# Tuning a helical minibinder against a LytR/AlgR response regulator

The target comes from a Chryseobacterium transcription factor of the LytR/AlgR response regulator family, and may be a single domain of that protein.

Target sequence: MKSSGQRHRIDFNEILYVESIKDYVNIRTENEEFIVLDTLKSMEIQLSERFVRIHKFFIVNLDKIKSIGAKKVNFPGYEIPIGESYRAGLLDRLK

The starting point is a 65-residue minibinder with three helices: SMSRAYLLMIIELIEEVVKELGMDKLTNEELNEVLSAVKKKTFKNRDEVKAFIREQVEKIKERRQ

Predicted structure:
Amino acid sequence: MKSSGQRHRIDFNEILYVESIKDYVNIRTENEEFIVLDTLKSMEIQLSERFVRIHKFFIVNLDKIKSIGAKKVNFPGYEIPIGESYRAGLLDRLK
Amino acid sequence: SMSRAYLLMIIELIEEVVKELGMDKLTNEELNEVLSAVKKKTFKNRDEVKAFIREQVEKIKERRQ
């Protein structure tokens, strides 16, 4: 299943973050996750502009962030690290 | 949810088993079926996880026939 809202199962509004694992991505919602053979580069194109890459391995949904710390973005029940080279891009999107 | 390291190990084991059984790649639905089954159990070591994964993938192989 593809996750960009084209595959019926997962609404972008439900996605908290997407994680790259080997040749797959793990698409995480509040209650479930789904593994798809895909890349973060491809996911960046498929997801809306409300999604931003914040780490080599993570794309997050700006609309679902609970709080942002110095080194991590928090979701209810999840913490996602901010890659150093990605920090400026994340901060630009928060303006 | 699984730690990143554990999930990576499980994915690698699934790929090993699929190769050993001479199968084409699992579909996304089949992959998530196996992962869901693994998430529901606890295992003592890597060998137990692989054996369980093999049982799951063998069921998929039989179903494809």

The site lies mostly on the target's β-strands, where Ile21, Tyr24, Phe34 and Ile35 offer nonpolar surface near the charged Glu19, Lys22 and Glu33. The binder covers it with its first two helices.

All structures and effects on binding described here are inferred by computation, not observed in experiments. Each design makes substitutions in the reference, the best binder so far, and is judged against it.

## 1. What does L7I/Q56E do to the starting binder?

L7I/Q56E outperforms it in silico and becomes the reference. In helix 1, Ile7 rests against the target's Ile21 and Ile35 just as leucine did, and the binder's Met2 gains contact with target Glu33. Position 56, in helix 3, has no lasting target contact either way. The branched isoleucine may fit the nonpolar patch better, but this design cannot separate the two substitutions.

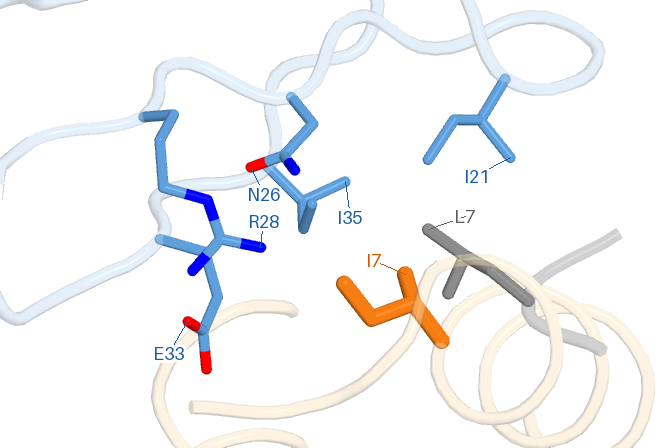
L7I beside target Ile21, Asn26 and Ile35, with the old side chain in gray, the new one in orange and target residues in blue. Here and below, any dashes link polar atoms that lie close in one sampled model; the text counts only contacts that most of the models share.

## 2. Can lysine stand in for Leu31?

L31K is predicted to be deleterious. In helix 2, Leu31 lies against both Tyr24 and Ile35 of the target, whereas lysine keeps only the tyrosine. A charged tip is probably a poor match for this greasy spot.

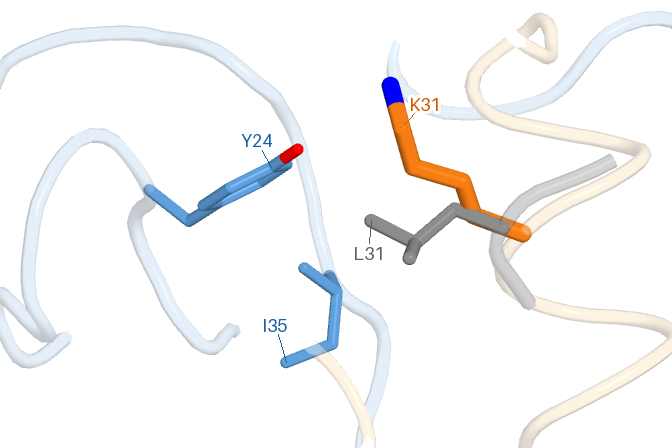
L31K with target Tyr24 and Ile35.

## 3. What happens with valine at position 32?

N32V is predicted to be neutral, so the reference stays. Asn32, in helix 2, contacts the target's Phe34 and Ile35 and hydrogen-bonds to the Ile35 backbone. Valine only grazes Ile35, while other binder contacts come and go. The asparagine's hydrogen bond appears dispensable.

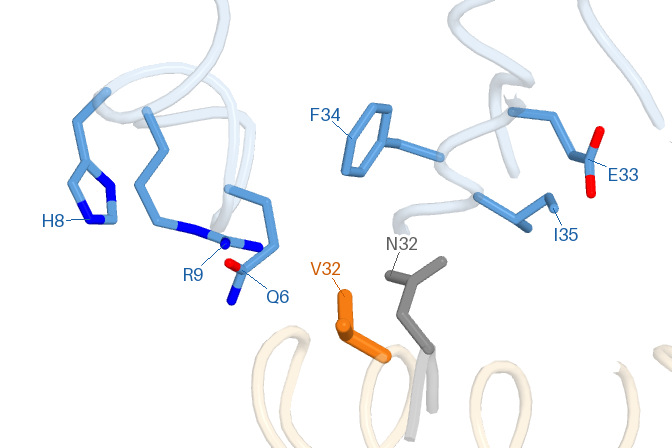
N32V near target His8, Phe34 and Ile35.

## 4. How does E29D/K39Y fare in helix 2?

E29D/K39Y comes out far behind in the prediction. The binder's Glu29 leans on target His8, which the shorter aspartate only brushes. Tyr39 still touches and hydrogen-bonds to target Glu33, but cannot form the salt bridge that Lys39 made. Losing that charge pair is a plausible cause, though neither substitution is tested alone.

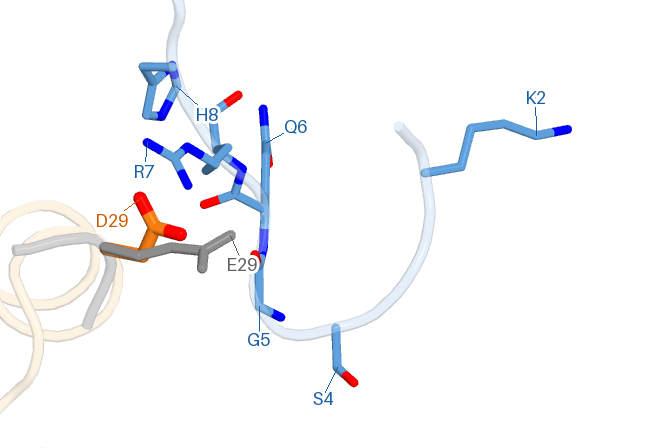
E29D near target Gln6, Arg7 and His8.

## 5. What about combining L31K with R63W?

L31K/R63W underperforms in silico. Lys31 now hydrogen-bonds to the target's Tyr24 but again gives up target Ile35. Position 63, in helix 3, stays clear of the interface as either residue. The result echoes L31K alone, suggesting that a polar bond does not replace leucine's packing.

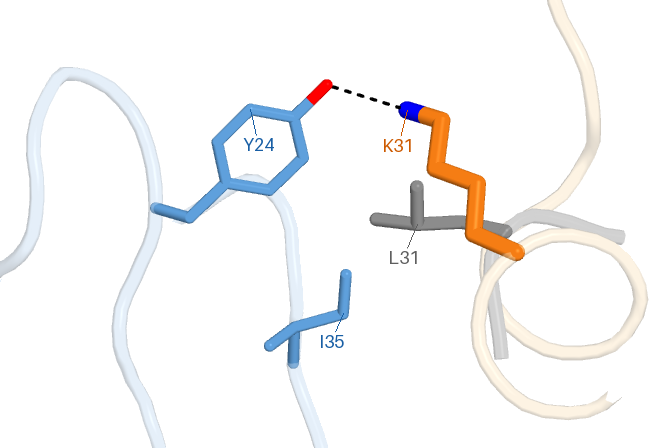
L31K, from the L31K/R63W design, with target Tyr24 and Ile35.

## 6. Does asparagine suit position 4?

R4N is predicted to diminish binding. Arg4, in helix 1, packs against the target's Glu19 and Ile21, forms a salt bridge with Glu19 and hydrogen-bonds to the Ser20 backbone. Asparagine keeps Ile21 and hydrogen-bonds to target Glu19 and Asn26, but it probably lacks the reach and positive charge that suit this acidic edge.

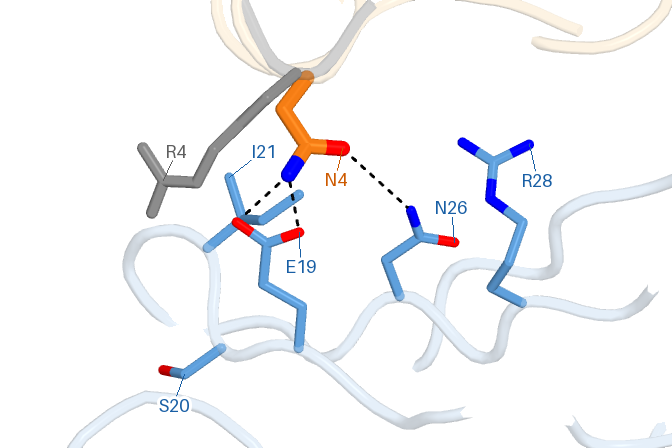
R4N with target Glu19, Ser20, Ile21 and Asn26.

## 7. What follows from I11M/L35H?

I11M/L35H is computed to be strongly unfavorable. In the reference, Ile11 of helix 1 meets target Tyr24, and Leu35 of helix 2 meets target Ile35. The new design cannot be placed reliably on the target, so there are no contacts to compare. A polar histidine may disturb the nonpolar interface, but the methionine could also be responsible.

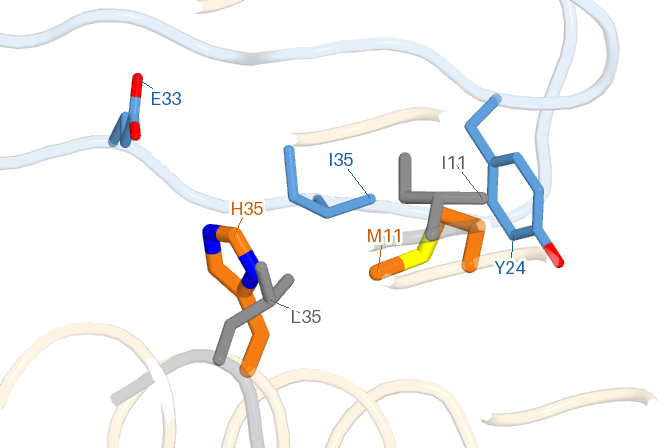
I11M/L35H with target Tyr24, Glu33 and Ile35.

## 8. Where does I7L/E29A land?

I7L/E29A comes out behind in the prediction. Leu7 touches the target's Ile21 and Asn26 but misses Ile35, and Ala29 loses target His8. The binder's Met2 and Arg4 also shed some packing. This fits a preference for isoleucine at position 7, although either substitution could contribute.

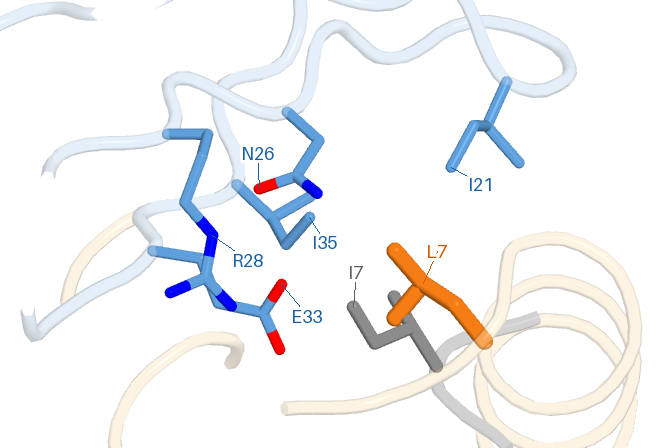
I7L with target Ile21, Asn26 and Ile35.

## 9. How does tyrosine behave at position 28?

N28Y underperforms in silico by a wide margin. The binder's Asn28, in helix 2, sits against target Val36 and hydrogen-bonds to the backbone of target Leu37. With tyrosine, the model finds no dependable binding arrangement. The ring may be too bulky for a position so close to the target's backbone.

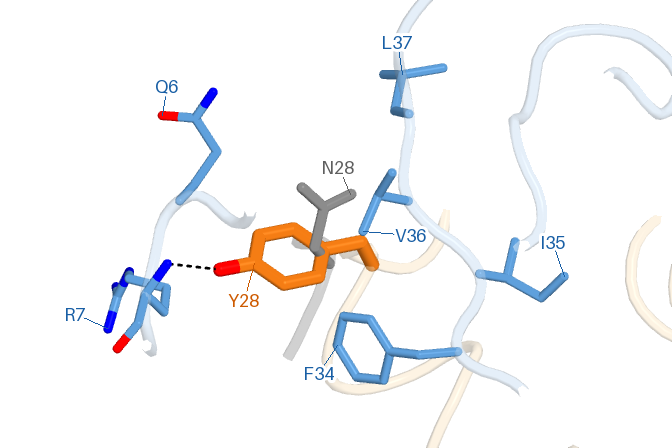
N28Y near target Ile35, Val36 and Leu37.

## 10. What is the effect of R4K/L35I?

R4K/L35I is predicted to be neutral and is not carried forward. Lys4 keeps the packing against target Glu19 and Ile21, though without arginine's salt bridge or backbone hydrogen bond. The binder's new Ile35 meets target Ile35 as leucine did. Unless the two effects cancel, a long, positive side chain may be enough at position 4.

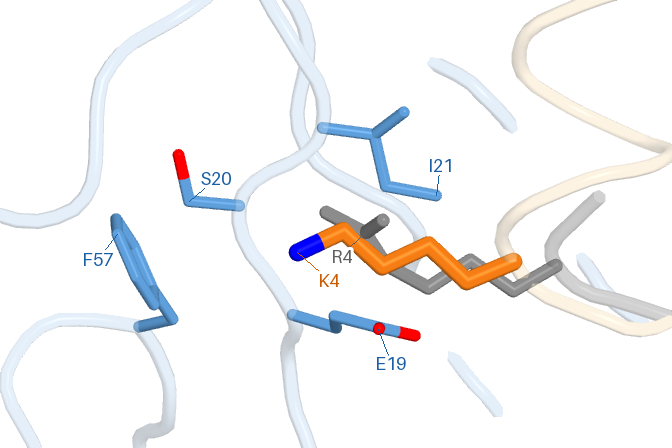
R4K with target Glu19, Ser20 and Ile21.

## 11. And tryptophan at position 32?

N32W is predicted to boost binding, and this design becomes the reference. Tryptophan gives up asparagine's contacts with target Ile35, keeps Phe34, and reaches the target's Ser4 and His8, hydrogen-bonding to the histidine. Helix 1 shifts its contacts too, gaining some packing while losing other packing and hydrogen bonds. The broad ring probably covers surface that asparagine and valine leave open.

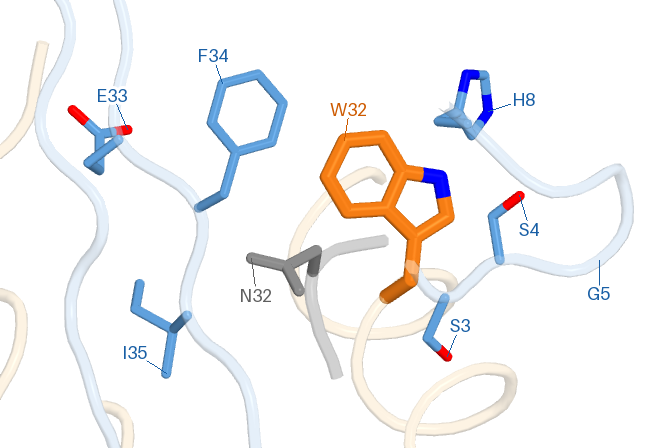
N32W with target Ser4, His8, Phe34 and Ile35.

## 12. How does valine compare with Leu35?

L35V comes out ahead in the prediction and is kept in the reference. Valine still meets the target's Ile35, so the visible differences lie elsewhere. The binder's Ile7 gains target Ile21 and Asn26 in exchange for Glu33, and Leu8 regains Ile21. Binder Trp32 loses its hydrogen bond to His8, and binder Lys25 a salt bridge to Asp23. The smaller side chain may let helix 1 settle more closely.

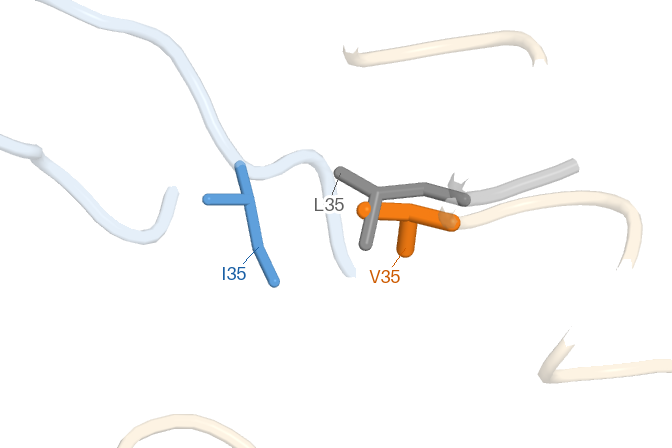
L35V facing target Ile35.

## 13. What does S1T/R4A change?

S1T/R4A is computed to be unfavorable. At the binder's N-terminus, Thr1 contacts target Asn31, where serine only skimmed nearby residues. Ala4 loses the salt bridge to target Glu19 and the packing against target Ile21. Given R4N, the shortened side chain at position 4 is the likelier cause, though it is not isolated here.

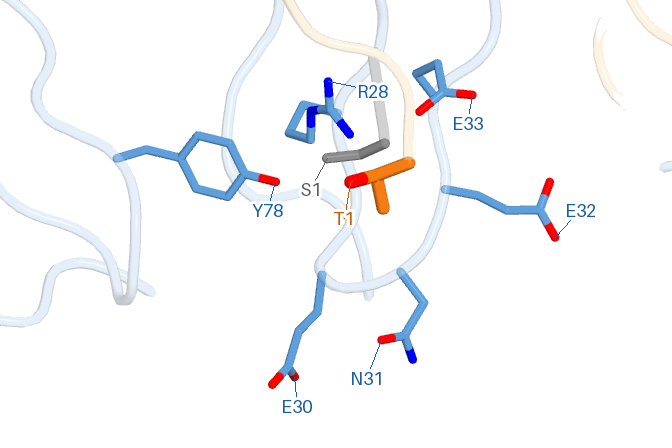
S1T near target Arg28, Asn31, Glu33 and Tyr78.

## 14. What if position 32 returns to asparagine?

W32N is predicted to be deleterious. Asparagine restores the hydrogen bond to the backbone of target Ile35, but the binder's Ile7, Ile11 and Asn28 each lose some packing. Tryptophan's only steady partner in the reference is target Phe34, so its advantage may come partly from how it seats the whole binder.

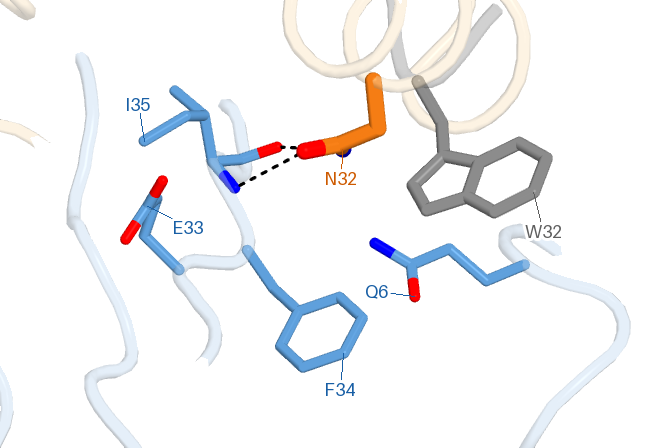
W32N with target Phe34 and Ile35.

## 15. Does D47E matter?

D47E makes no appreciable difference in silico, and the reference stands. Position 47 lies in helix 3, away from the target, and the substitution preserves its charge.

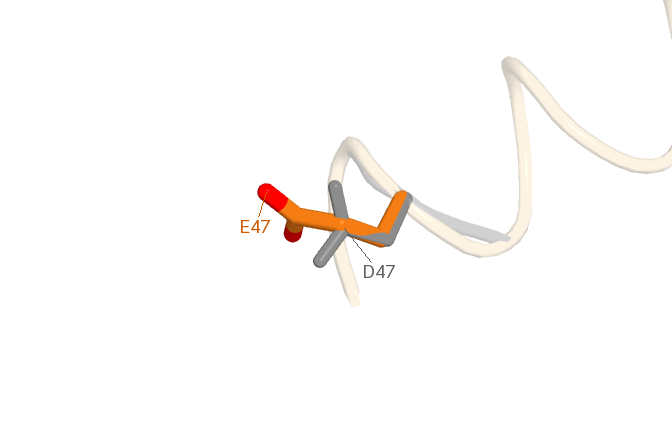
D47E, with no target residue close enough to draw.

## 16. What does E29A do alone?

E29A is predicted to be neutral and is not adopted. By now the binder's Glu29 only grazes target His8, and alanine just brushes target Gln6. This points toward I7L as the costly part of design 8, although the reference has changed since then.

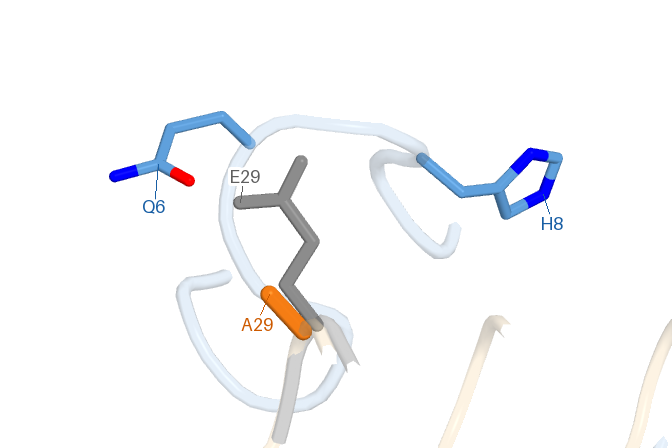
E29A near target Gln6 and His8.

## What this target wants from a binder

The best design overall is design 12, which carries L7I/N32W/L35V/Q56E. It comes out far ahead of the starting binder in the prediction, with a confidently modelled interface.

Final sequence: SMSRAYILMIIELIEEVVKELGMDKLTNEELWEVVSAVKKKTFKNRDEVKAFIREEVEKIKERRQ

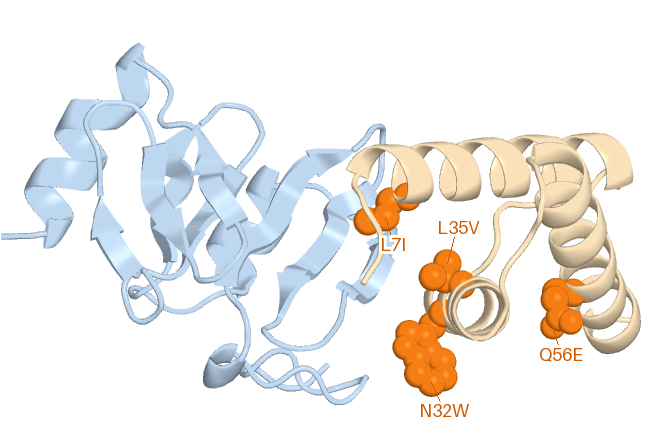
The final complex, with the target in pale blue, the binder in pale orange and the side chains that differ from the start as orange spheres.

The predictions favor a nonpolar center, with the binder's Ile7, Leu8, Ile11, Leu31 and Val35 covering the target's Ile21, Tyr24 and Ile35. Compact valine is preferred to leucine at binder position 35, and a large tryptophan is favored at position 32, against target Phe34.

Around that center, the modelled interface relies on complementary polar groups. Binder position 4 suits a long, positive side chain facing target Glu19, and the small Asn28 hydrogen-bonds to the target's Leu37 backbone. Binder Lys39 pairs with target Glu32 and Glu33, and binder Glu15 with target Lys22, though neither is varied alone. Positions 29 and 47 tolerate the single substitutions tried.

The predictions argue against lysine at position 31, a bulky ring at 28, a short side chain at 4, and the pairs I11M/L35H and E29D/K39Y. An extra hydrogen bond does not appear to make up for lost packing or a lost charge match.